# Side-chain preferences of a minibinder against a CheX-like domain

The binder covered a mostly helical surface of a bacterial chemotaxis phosphatase CheX-like domain-containing protein, where methionine, leucine, isoleucine and valine side chains lay beside several acidic residues. All complexes described here were modeled, and the binding outcomes were predicted from them rather than measured.

Target sequence: MAAENTASGKAMEYALISVLKDMAGTEAAPAGSTSVPSFETSLIHAHITFDGECSGELGMFMDPALAAQIASRILGADPNEPLLQEMILDAGKELLNVICGQFLTMRFGPEPIFSLGVPRVFPLSAQACNALISSSPISLFKIGAHFLPAYVRVRQKTP

Starting binder sequence, 65 residues: MLKALEQGKTLSLEEFIEAVREIAGDDPEVIDFVEKNWKRFSENPESQEALFAMVRLFIRYKESR

This is the structural model for those sequences.
Amino acid sequence: MAAENTASGKAMEYALISVLKDMAGTEAAPAGSTSVPSFETSLIHAHITFDGECSGELGMFMDPALAAQIASRILGADPNEPLLQEMILDAGKELLNVICGQFLTMRFGPEPIFSLGVPRVFPLSAQACNALISSSPISLFKIGAHFLPAYVRVRQKTP
Amino acid sequence: MLKALEQGKTLSLEEFIEAVREIAGDDPEVIDFVEKNWKRFSENPESQEALFAMVRLFIRYKESR
């Protein structure tokens, strides 16, 4: 349990940092021992499940301004032109899909086959975000002035 | 073509563009998007899968404009 959480956390950290840099030209750094802040406004919650050798889920929370910035960078769009909310959410879905795939490869190697669930990306109230954050082991990242909490849960399959 | 990436095969630019044509035809803006990003994402199958995800997103963006 603890060894699995540490290995999965490190794999998620590398996958998230690598994919944000490659897809969105965005530098994310682990926040280290910084306490996860309590959020006072809604965030974009991105969540995906996976199933295969084991099952689990991967999720993250983004300030809406950060999510829009990331989407614009993925698309090569003019940073001064606002994107439709649907495009911002769709970009979050593709981003999460790639992060999860990279996480699985880094954590379990390239050979095991996983099915990914449909990514779910939507605004969530501050209260709901804080509740999910408090129920999960959080890896905290910093991107400029923004904090990005992320989590992964891996559940072993019982025969 | 995407099956080759799942099998761990790296595609050439021409092979990748052929896969893109299946979902976008000869749209010059989509082809240009691929070519502009190719150097950064061509190194291995995982990077090429990421680029294909970006292409799918770009097509939807074009349709929304």

The binder met this surface mainly through its fourth helix, with further contacts from its third. Each candidate was made from the working design, the best one up to that point, and compared with it. Mutations always refer to binder residues.

## Helix 4 and the nonpolar patch

The first candidate combined Met54 to Leu with Tyr61 to Arg, which sharply lowered predicted binding. Met54 had rested on target Met23 and Ile74, and Tyr61 on target Leu75, Ala77, Leu83 and Met87. The variant could not be placed reliably, so its new contacts were unknown. A charge in place of the ring probably suited that nonpolar patch poorly, although the two mutations were not separated.

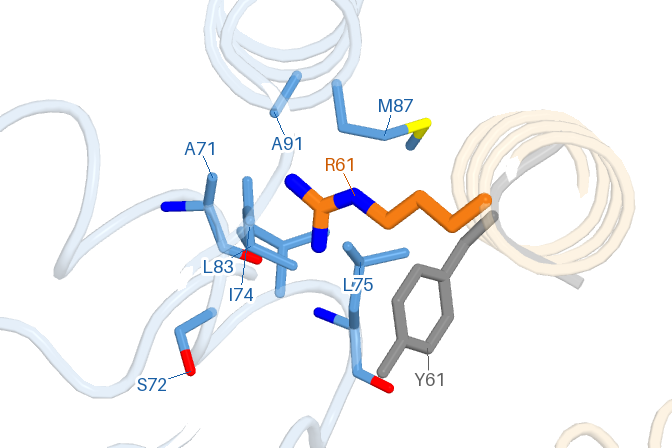
Tyr61 to Arg, overlaid on the earlier pose near target Leu75, Leu83 and Met87, with the old side chain gray, the new one orange and target residues blue. Here and below, any dashes link polar atoms that lie close in one sampled model; some don't hold up in repeat predictions, and the text doesn't count them.

All told, the candidate carrying Leu57 to Asn and Tyr61 to Glu was predicted to bind far more weakly. Leu57 had sat at the center of the interface, against target Ile74, Leu75, Met87, Asp90, Ala91 and Glu94. No dependable binding mode emerged. Both replacements were polar, and Glu61 added negative charge near an already acidic surface, so either could have been responsible.

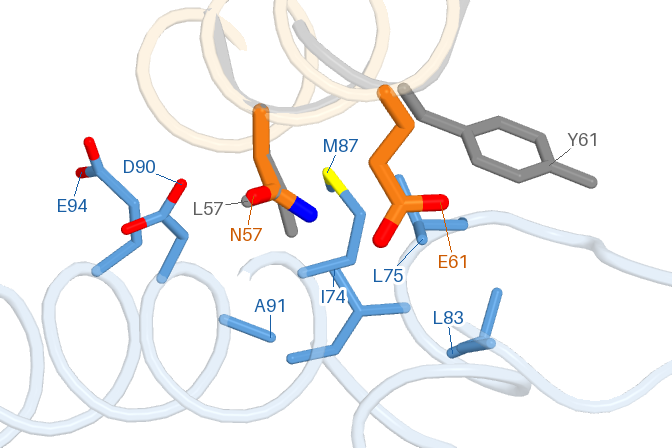
Leu57 to Asn and Tyr61 to Glu, overlaid on the earlier pose beside target Ile74, Leu75, Leu83 and Met87.

Ala50 to Ile with Leu57 to Lys was flagged for a possible large loss of affinity, and the modeled placement was again uncertain. Ala50 had touched target Met23 and Val98. Lysine at 57 might have reached the nearby acids, but it would also have brought a charge into the most enclosed part of the interface, a plausible cost.

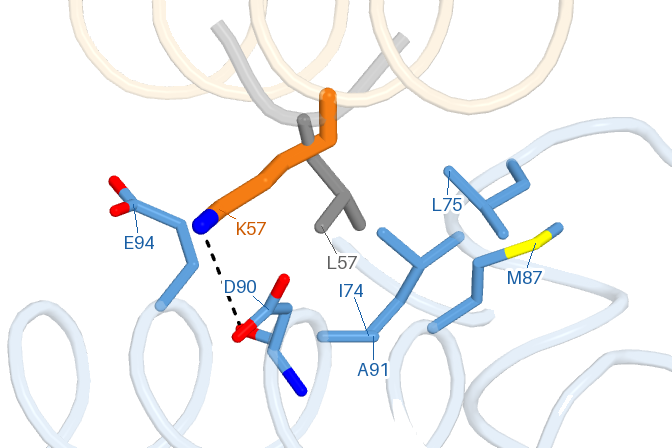
Leu57 to Lys among target Ile74, Leu75, Met87, Asp90, Ala91 and Glu94.

Tyr61 to Leu, tested alone, fell far below the working design in predicted binding and gave no reliable complex. Nonpolar character was apparently not enough at this position. The smaller leucine probably could not span the patch from target Leu75 to Leu83 and Met87 as the ring had.

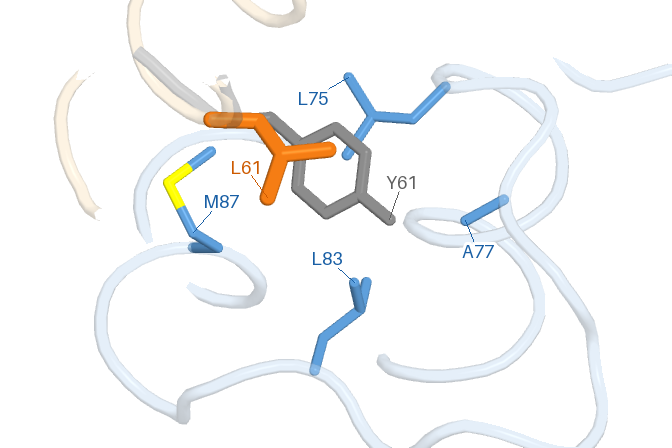
Tyr61 to Leu facing target Leu75, Ala77, Leu83 and Met87.

## The flanks of the interface

In the next candidate, Arg40 to Thr and Arg56 to Tyr greatly reduced computed binding. Arg40, in helix 3, had donated a hydrogen bond to the backbone of target Asp22, while Arg56, in helix 4, had formed a salt bridge with target Glu94. The new contacts could not be established, but removing two positive charges beside acidic residues offered a likely explanation.

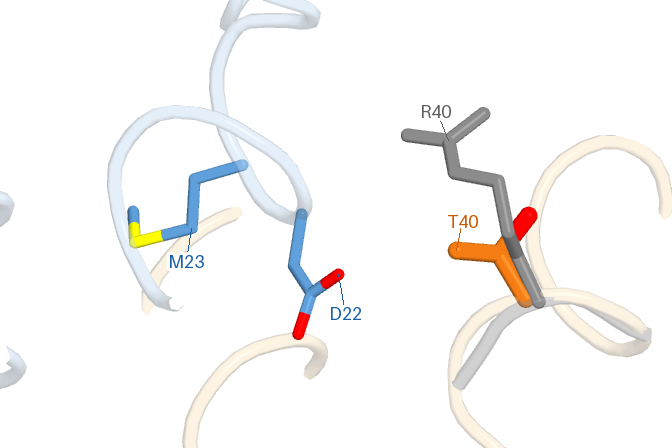
Arg40 to Thr, overlaid on the earlier pose next to target Asp22 and Met23.

Overall, the variant with Arg60 to Tyr and Ser64 to Pro was expected to bind much more weakly. Arg60 had also paired with target Glu94, and Ser64 had lain against target Met87. The variant found no trustworthy position on the target. Tyrosine could not supply the charge, and proline, which lacks a backbone amide hydrogen, may have disturbed the end of helix 4.

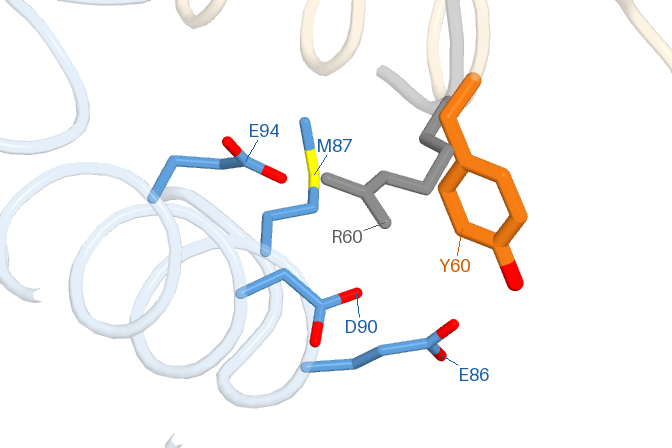
Arg60 to Tyr near target Glu86, Met87, Asp90 and Glu94.

For Glu46 to His with Tyr61 to Leu, the prediction pointed to a loss of affinity. Position 46 moved its contact from target Gln102 to Thr105, and Leu61 kept only Leu75 of the tyrosine's partners. Binder Leu57 lost target Met87 and binder Phe58 lost Leu75, although Arg60 gained Met87. This supported the idea that leucine covered too little of the patch. The contacts did not explain why the setback was milder than with Leu61 alone.

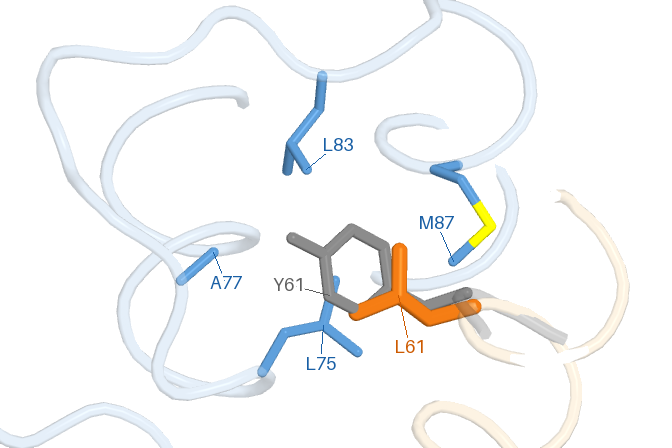
Tyr61 to Leu beside target Leu75, Ala77, Leu83 and Met87.

Phe33 to His together with Ala53 to Phe trailed the working design by a wide margin in predicted binding, with no credible docked arrangement. Phe33, in helix 3, had leaned on target Leu75, and Ala53, in helix 4, had only grazed target Glu94 and Val98. Histidine may have been too polar for the former contact, or phenylalanine too bulky for the latter space.

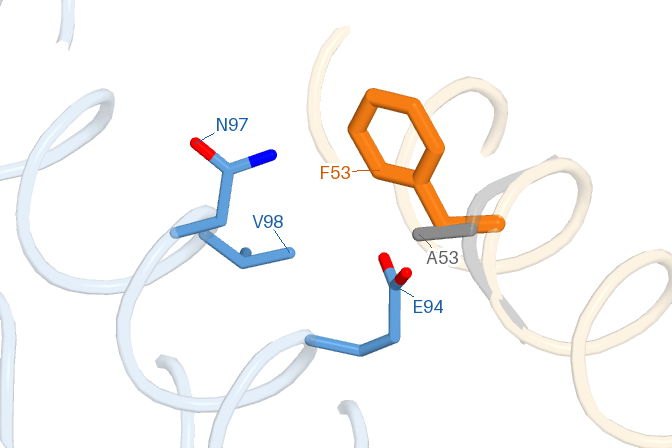
Ala53 to Phe opposite target Glu94, Asn97 and Val98.

## Helix 4 and the acidic edge

Here Ala50 to Ile and Ser64 to Arg raised predicted binding. Ile50 kept the contacts with target Met23 and Val98, presumably offering them more nonpolar surface. Position 64 gave up target Met87, lay along Glu86 and formed salt bridges with Glu86 and Asp90, while binder Arg60 lost its bridge to Glu94. The long, positive side chain appeared well matched to this acidic edge, but neither mutation could be credited alone. Both were carried into the new working design.

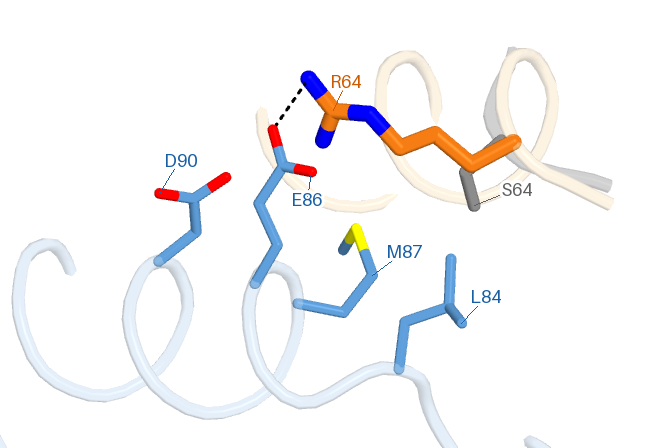
Ser64 to Arg near target Glu86, Met87 and Asp90.

On balance, the Ala53 to Asn and Phe58 to Tyr variant was modeled as binding more weakly. Asn53 pressed on target Glu94, which alanine had only brushed, and Tyr58 kept the contact with target Leu75. However, binder Arg56 lost its salt bridge to Glu94 and Leu57 lost target Ile74. The larger residue at 53 may have crowded its neighbors.

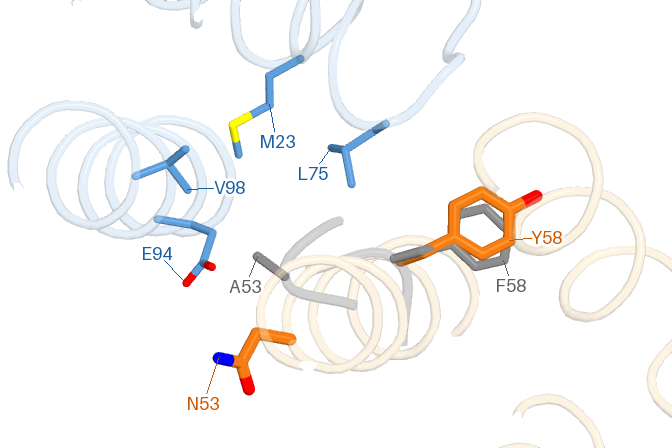
Ala53 to Asn and Phe58 to Tyr with target Met23, Leu75, Glu94 and Val98.

Phe41 to Tyr with Ala53 to Val signaled a possible steep drop in computed affinity. In helix 3, Tyr41 stayed against target Asp22 and added a hydrogen bond to its backbone. Val53 met target Glu94, and binder Leu57 again parted from target Ile74. A branched side chain at 53 may have hindered close seating of the helix, though the contacts did not account for the size of the drop.

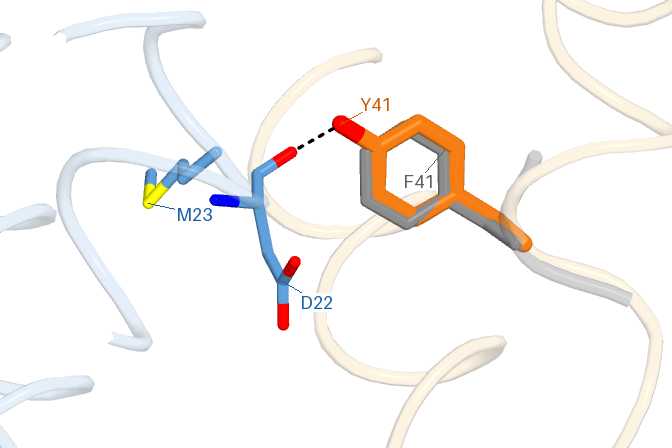
Phe41 to Tyr next to target Asp22 and Met23.

Arg56 to Asn, a single mutation, underperformed the working design in predicted binding. The salt bridge with target Glu94 disappeared, and the short, neutral asparagine made no lasting contact with the target. This suggested that the position needed reach and positive charge.

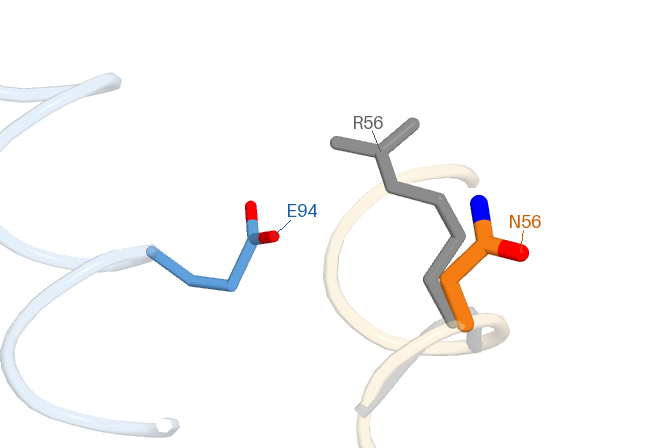
Arg56 to Asn opposite target Glu94.

In the following candidate, Ala53 to Ser and Tyr61 to Ile markedly lowered expected binding and left the binder's placement unresolved. Serine added a hydroxyl where alanine had lightly touched target Met23, Glu94 and Val98. Isoleucine, like leucine, probably lacked the breadth to cover the tyrosine's patch, although serine may also have contributed.

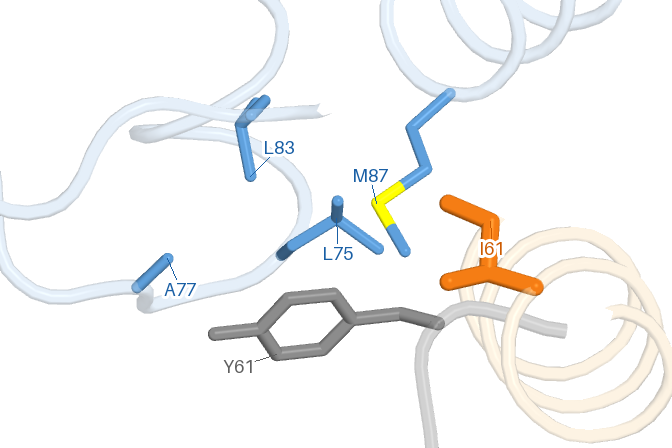
Tyr61 to Ile facing target Leu75, Ala77, Leu83 and Met87.

## Around target Ile74 and Leu75

Taken as a whole, the Phe58 to Met variant was predicted to bind about as well as the working design. Met58 only skimmed target Leu75, on which the ring had rested. Binder Phe33 lost Leu75 and Met54 lost Ile74, while Arg56 gained packing against target Glu94. The ring at 58 thus seemed dispensable, but the mutation was not kept.

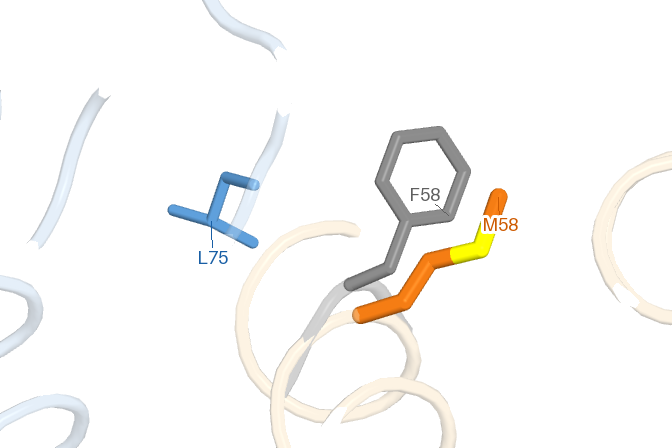
Phe58 to Met beside target Leu75.

Met54 to Lys was marked as a possible gain in predicted affinity. Methionine had simply lain against target Met23 and Ile74, whereas lysine kept the packing on Ile74 and formed hydrogen bonds to the backbones of both. Its hydrocarbon stem probably stood in for methionine while its amino group satisfied exposed carbonyl oxygens. Binder Ala53 and Arg56 gained packing on target Glu94, and Phe33 lost Leu75. Lys54 joined the working design.

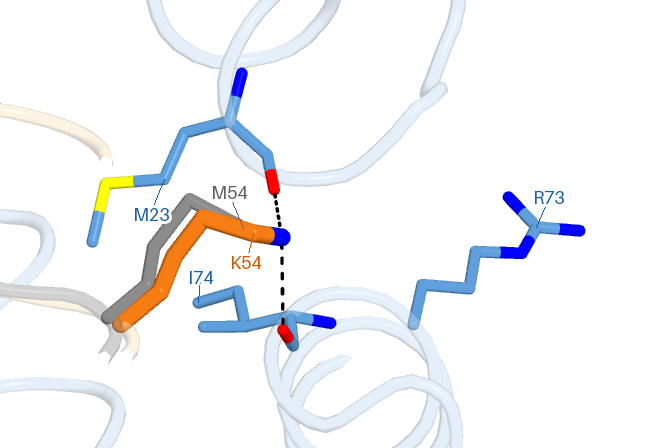
Met54 to Lys with target Met23, Arg73 and Ile74.

Asn37 to Arg with Ser42 to Glu outperformed the working design in predicted binding. Neither original residue had held a steady contact with the target. Arg37, in helix 3, just reached target Leu75 and Gly76, while Glu42, in a loop, still made no persistent contact, and binder Ala53 lost its packing on Glu94. These small changes did not explain the gain. Both mutations were retained.

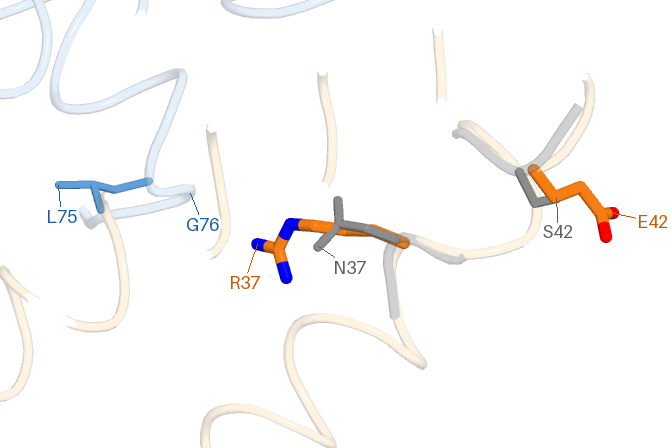
Asn37 to Arg and Ser42 to Glu, shown with target Leu75 and Gly76.

## The complete interface

The best design overall carried Asn37 to Arg, Ser42 to Glu, Ala50 to Ile, Met54 to Lys and Ser64 to Arg. It was predicted to bind far better than the starting binder, with a confidently modeled interface.

Final binder sequence: MLKALEQGKTLSLEEFIEAVREIAGDDPEVIDFVEKRWKRFEENPESQEILFAKVRLFIRYKERR

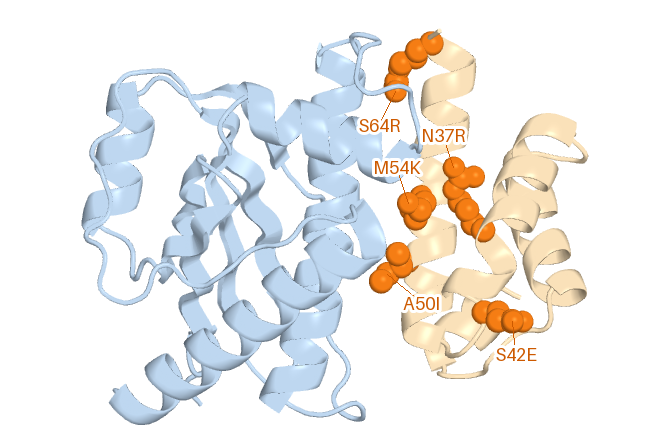
The final complex, with the target pale blue, the binder pale orange and side chains that differ from the start as orange spheres.

The predictions favored a helix with a nonpolar center and positively charged flanks. The center was binder Leu57, set among target Ile74, Leu75, Met87 and Ala91, and a broad aromatic side chain, Tyr61, covering target Leu75, Leu83 and Met87. Binder Ile50 lay against target Met23 and Val98, Phe41 against Asp22, and Phe58 against Leu75, where methionine also served. Along the acidic edge, the favored arrangement used long basic side chains: binder Arg56 paired with target Glu94, Arg60 with Asp90, and Arg64 with Glu86 and Asp90. Lysine was preferred to methionine at binder position 54, where it reached the backbones of target Met23 and Ile74.

The predictions argued against replacing Tyr61 with an aliphatic residue or Arg56 with a short, neutral one. Candidates with polar or charged residues at 57 or 61, proline at 64, or any tested replacement of Ala53 also fared worse, although those mutations always came in pairs and their individual costs remained uncertain.